The target is a DUF2279 domain-containing protein from Ferruginibacter, or possibly just one domain of it. The site is mostly helical, a greasy surface bordered by charged and polar side chains.

Target sequence: MKKILLIAFTLLAFAQTEAQKKWWVPTKRELLSYGSLTVSGVAYGFNQAIEHHAYGIGQPYVDITYSYKRKYKNYDEGNFDEAYFGSKTFLAFTTDAFHLSNTINKAFLTTGIVLNSWDFKSELKQYKKKDRWKVIALKKILIPLIVQHLSFEVMFNNLHK

The starting binder is a 68-residue minibinder with three helices: SEEEKEKRKKELMKEMKKLLKELLEAYDSDDFDEVEKLLFQINIVMIEYVQVTNDAFELISFFIHFLF

Predicted starting complex, target first:
Amino acid sequence: MKKILLIAFTLLAFAQTEAQKKWWVPTKRELLSYGSLTVSGVAYGFNQAIEHHAYGIGQPYVDITYSYKRKYKNYDEGNFDEAYFGSKTFLAFTTDAFHLSNTINKAFLTTGIVLNSWDFKSELKQYKKKDRWKVIALKKILIPLIVQHLSFEVMFNNLHK
Amino acid sequence: SEEEKEKRKKELMKEMKKLLKELLEAYDSDDFDEVEKLLFQINIVMIEYVQVTNDAFELISFFIHFLF
């Protein structure tokens, strides 16, 4: 009786361990990565809508035709001094929506890639051998691509009406 | 710059094919340190490709055929 119960509990514990590490369940780090890539895609969609004159026409911070003036104290009167500290240099990216959205895009893109790939060799060993290629192909390559690009298309197409 | 975009697109696809072949070799050899390194590079190259082309469909189709 006790030997059968011990074997049964050992088999249940082993089966539960195997069932808990399902390859199709996103890890916490992967969810954070996909979230970061979503922000990247949305920011790039906004950036490209501005560049293609689909959004913000006639608004000085957003309209790319006028946004170049915001780094200067008074461009139209010939005053090319900085509008504020760093506006012509290391903070130039903050002077208009086009450069700011691209900075946000690249920052969250880099963060998303790092989150998805950090210490992956240790993560991969936790999966069954038959599942490891699926993790690589789907969770580490295809899904990141789809998440980032789909987020871009949703934002860009909503602004490119 | 459309000529420059097309040239860059071809360069990135060529680099992607090279990296994916190296990934398969590293995976088949259980060289998981190399797999991790290549994943960083593949992610960078694939997103740059999509941002140059503004279209992921060709790259998604390529990945489906290559990886599966």

Its first helix meets the target's W133, its second runs from the target's K121 across I113 to Y44, and its third lies along the target's I141, L142 and L145. Every structure and binding outcome here is computed, with nothing measured. Each mutant carries swaps in the binder and is compared with the running best.

The first mutant, F32→A/F63→L, is computed to be favorable and becomes the running best. Alanine in helix 2 keeps the target's K121 but gives up L124 and K125, while leucine in helix 3 keeps I141 and L142 and leaves L145. The binder's E36 gains a salt bridge to K121 as its D33 loses one. Less bulk may let the helices settle, though neither swap can be credited alone.

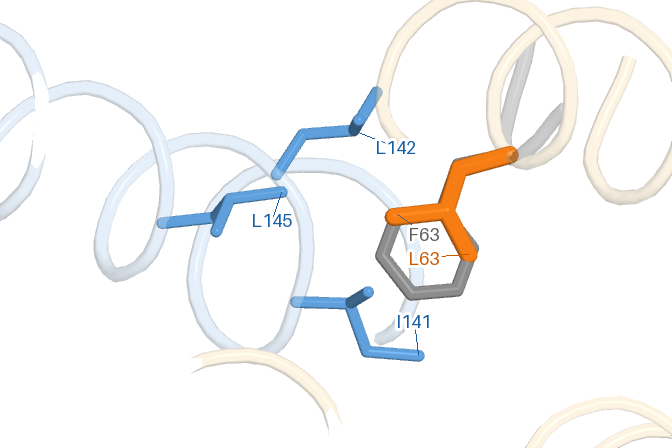
F63→L beside the target's I141, L142 and L145, with the old side chain gray, the new one orange and target residues blue. These views use one predicted model apiece and draw its polar contacts as dashes; a bond that most other predictions lack is treated as absent in the text.

Y27→H/A32→L is computed to be unfavorable. In helix 1, histidine loses the tyrosine's contact with the target's I136 and its hydrogen bond to the W133 backbone. Leucine reaches the target's K125, but the binder's E36 loses its bond to the F120 backbone, so added bulk may disturb that neighbor.

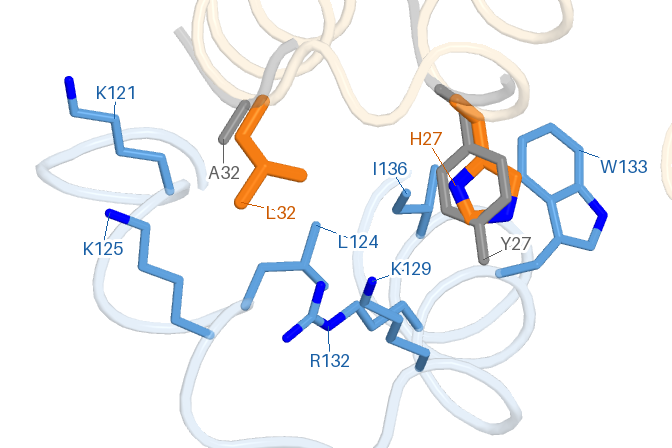
Y27→H/A32→L with the target's K121, L124, K125, K129, R132, W133 and I136.

With D33→E/I64→E, predicted binding is about unchanged, and the running best stays. The longer acid at 33 rests against the target's K121, which aspartate only grazed, while glutamate at 64 gives up the target's L142. Either both contacts matter little or their effects cancel.

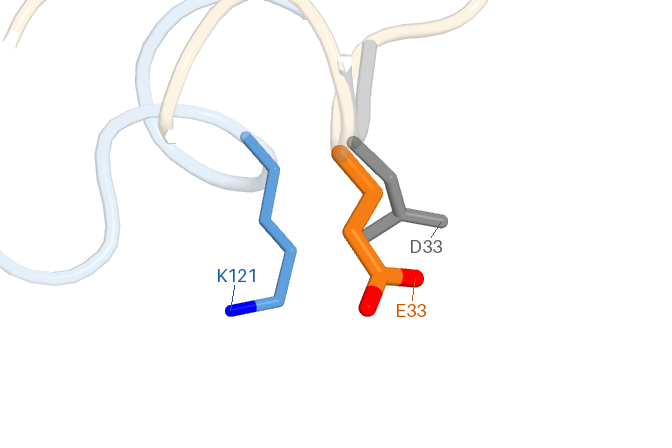
D33→E near the target's K121.

For E36→D/L67→I, the computed result is strongly unfavorable. Aspartate, one carbon shorter, loses both the salt bridge and the backbone hydrogen bond to the target's K121. Isoleucine near the end of helix 3 loses the target's W133 and I141, touching A137 and L142. Both swaps preserve chemical class, so reach and shape probably matter.

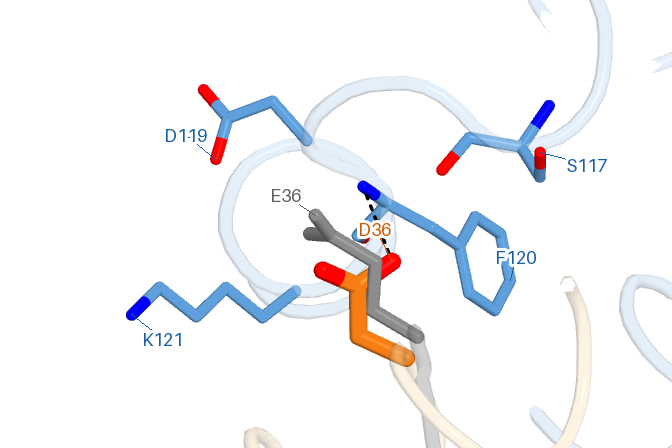
E36→D beside the target's S117, D119, F120 and K121.

D55→E/I64→V comes out about neutral in the prediction and is not kept. Loop residue 55 only brushed the target's H149 and now has no lasting contact. Valine still reaches the target's L142, again suggesting that position 64 is tolerant.

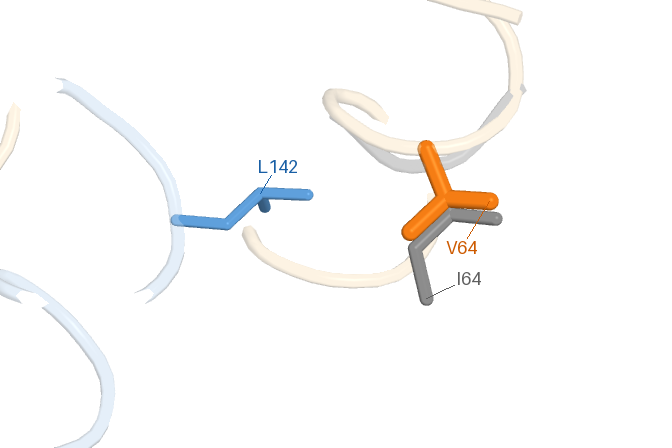
I64→V next to the target's L142.

A32→Q/N54→T is computed to be unfavorable. Threonine, in the loop after helix 2, keeps the target's F152. Glutamine reaches the target's K125 as leucine did, and the binder's E36 again loses its bond to the F120 backbone, this time along with its salt bridge. The repetition suggests that a small residue at 32 helps E36 sit well.

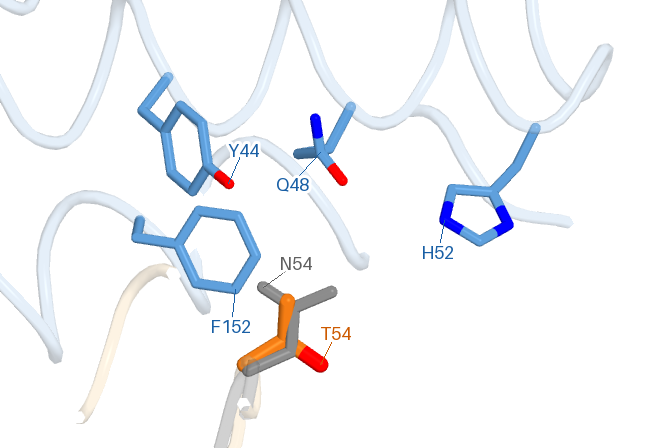
N54→T with the target's Y44, Q48, H52 and F152.

The pair I47→F/N54→Q is computed to be favorable and takes over as the running best. In helix 2, phenylalanine keeps the target's L109, I113 and Q148 and extends to L37, P144 and L145, apparently filling a hydrophobic hollow that isoleucine left partly empty. Glutamine adds a hydrogen bond to the target's Q48 while staying against F152. Either swap could contribute.

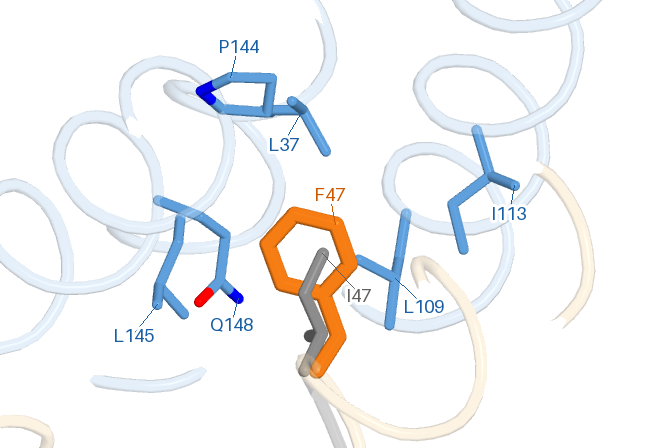
I47→F among the target's L37, L109, I113, P144, L145 and Q148.

D33→N/F47→Y makes little computed difference, so F47 stays. Asparagine skims the target's K121 just as aspartate did. Tyrosine occupies the same hollow and adds hydrogen bonds to the target backbone at P144 and L145, which may only repay the cost of burying its hydroxyl.

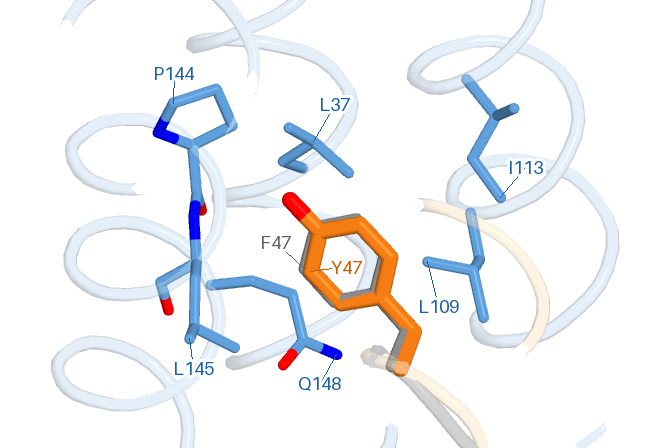
F47→Y among the target's L37, L109, I113, P144, L145 and Q148.

D33→Y/E36→L is computed to be strongly unfavorable. Neither new residue holds a steady contact, the binder shifts position, and its L23 and L24 leave the target's W133. Leucine cannot make the glutamate's hydrogen bonds or salt bridge. That is the likelier cause, since position 33 has tolerated changes, although none as bulky as tyrosine.

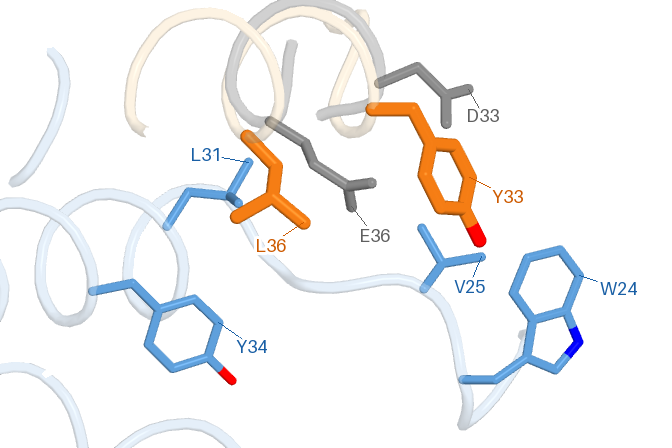
D33→Y/E36→L, with the old binder laid onto the new pose and the target's W24, V25, L31 and Y34 drawn.

The prediction for I44→Y/L67→M is essentially level, and neither swap is carried forward. The binder's position 44 only grazes the target's I113 with either side chain. Flexible methionine preserves the leucine's contacts with the target's W133, A137 and I141, including the main-chain hydrogen bond that isoleucine lost, and adds L142.

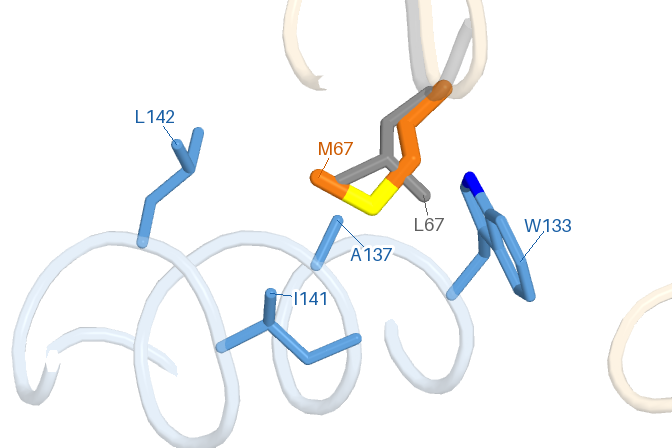
L67→M against the target's W133, A137, I141 and L142.

L23→W/Q54→V is computed to be unfavorable by a wide margin. Valine still touches the target's F152 but cannot hydrogen-bond to Q48. Tryptophan in helix 1 adds the target's I136 to its W133 contact, yet the binder's Y27 loses its backbone bonds to K129 and W133, and E36 loses its salt bridge. The large ring may be pushing that end out of place.

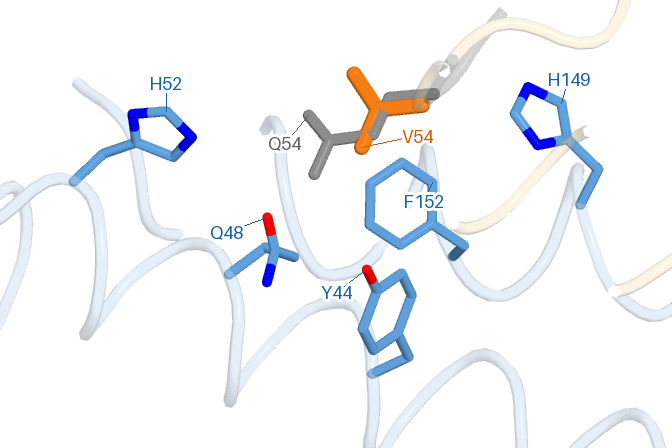
Q54→V with the target's Y44, Q48, H52, H149 and F152.

Y27→E/Q54→N leaves computed binding about where it was, and the running best stands. Glutamate trades the ring's contact with the target's R132 for a salt bridge to K129. Asparagine now bonds to the target's Q48 as well, hinting that the earlier gain owed more to F47 than to glutamine's length.

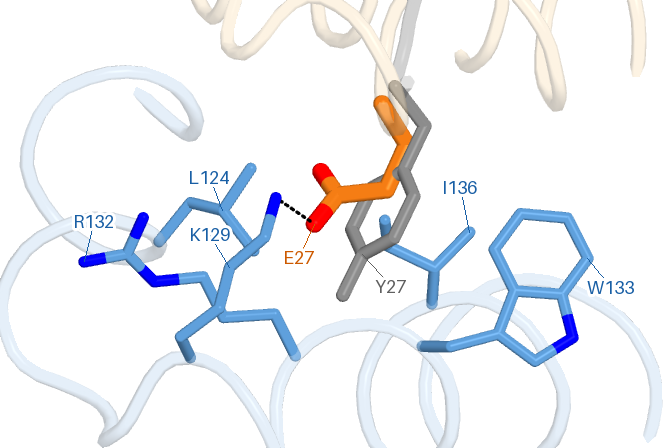
Y27→E with the target's L124, K129, R132, W133 and I136.

For Y27→D/Q54→H, the computed effect is also about neutral, so it is set aside. Aspartate retains only the target's W133. Histidine keeps the Q48 bond and F152 contact and also reaches the target's H52 and F156. Gains in the loop may offset losses in helix 1, or tyrosine may simply be dispensable.

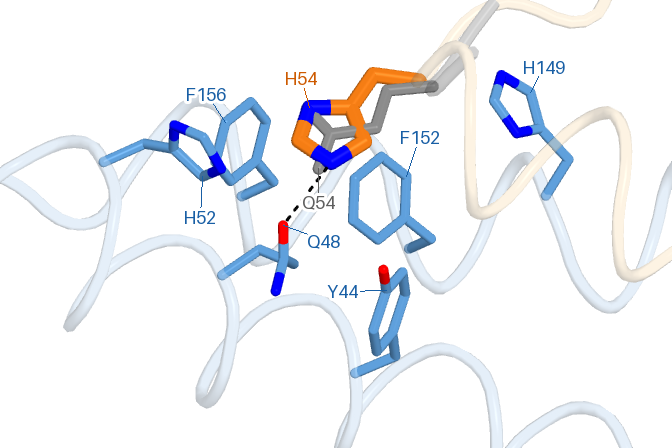
Q54→H with the target's Y44, Q48, H52, H149, F152 and F156.

M46→F/Q54→D is computed to be unfavorable. In helix 2, rigid phenylalanine keeps the target's I141 but loses L145, which the pliable methionine reached. Aspartate lets go of both Q48 and F152 on the target, perhaps because its charge prefers water to an aromatic neighbor. The binder's A56 also loses its main-chain bond to H149.

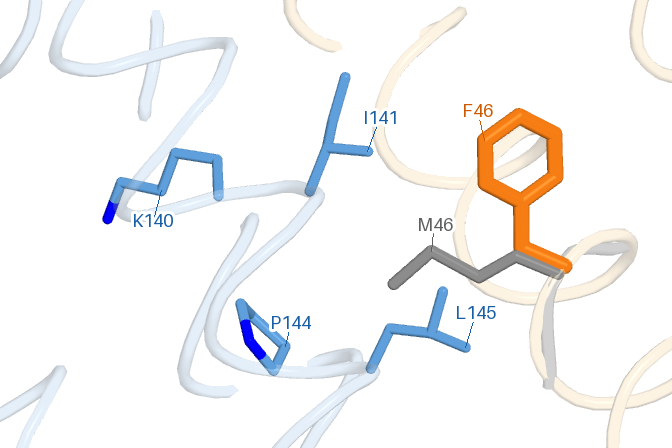
M46→F near the target's K140, I141, P144 and L145.

The computed outcome of Y27→Q/F47→W is unfavorable. Glutamine loses the tyrosine's backbone bonds, though aspartate did so without a net penalty. Tryptophan meets the same target residues as phenylalanine, but the binder's F40, I42 and N43 lose their holds on I113, I141 and the K140 backbone, respectively. The larger ring may wedge helix 2 outward.

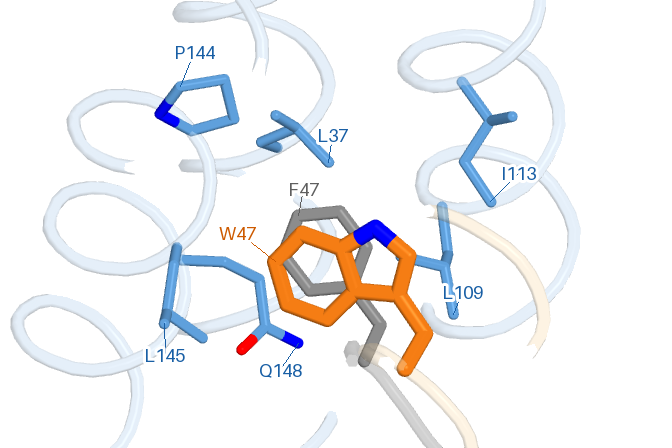
F47→W among the target's L37, L109, I113, P144, L145 and Q148.

E36→R/V50→F is computed to be unfavorable. Arginine bonds to the target's S117 backbone and touches F120, but loses K121, whose charge it now shares. In helix 2, phenylalanine leaves the target's L145 for Y44, Q148, H149 and F152, while the binder's A56 loses its bond to H149. The broader contact apparently does not make up for these losses.

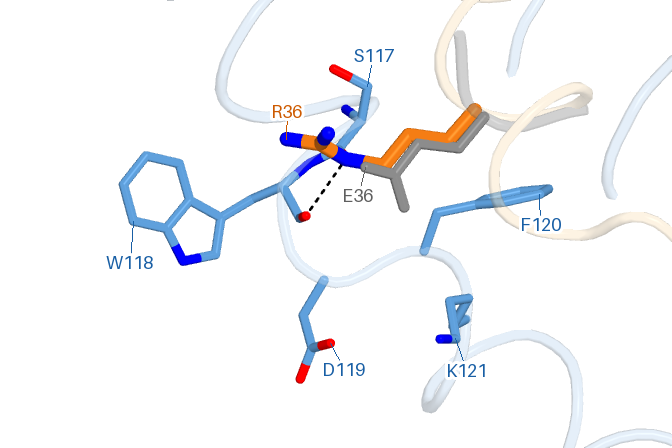
E36→R beside the target's S117, W118, D119, F120 and K121.

The best design overall carries F32→A/I47→F/N54→Q/F63→L. It is predicted to bind better than the start, with a confidently modelled interface.

Final sequence: SEEEKEKRKKELMKEMKKLLKELLEAYDSDDADEVEKLLFQINIVMFEYVQVTQDAFELISFLIHFLF

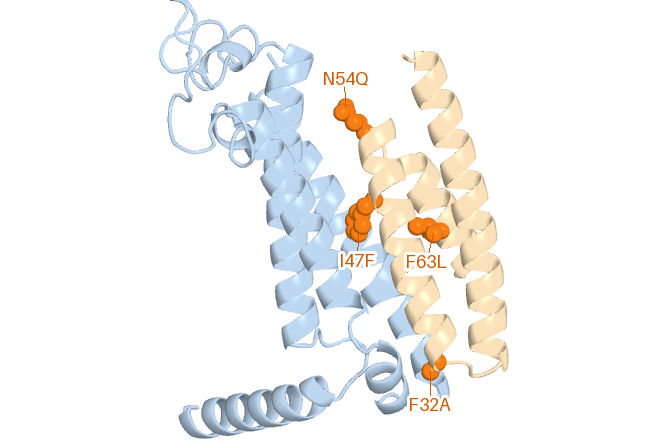
The final complex, with the target pale blue, the binder pale orange and the side chains that differ from the start as orange spheres.

Because the swaps came in pairs, what this target wants is partly inferred. At the center, the predictions favor phenylalanine or tyrosine at binder position 47, in the hollow between the target's L109, I113 and L145. The binder's L39, M46, V50 and L63 continue that hydrophobic face, and leucine or methionine at 67 reaches the target's W133.

At one end, the predictions favor glutamate at binder position 36, which engages the target's K121 and nearby backbone despite the like charge of D119, with a small alanine at 32. At the other, they favor glutamine, asparagine or histidine at 54, able to bond to the target's Q48 while touching F152. Binder positions 33, 44, 55 and 64 look more forgiving, and 27 can accept an acid.

The predictions argue against replacing the binder's E36, enlarging A32, or putting valine, threonine or aspartate at 54. They also disfavor mutants with isoleucine at 67, tryptophan at 23 or 47, or phenylalanine at 46 or 50. In these models, extra bulk seems to help only where it fills space without dislodging its neighbors.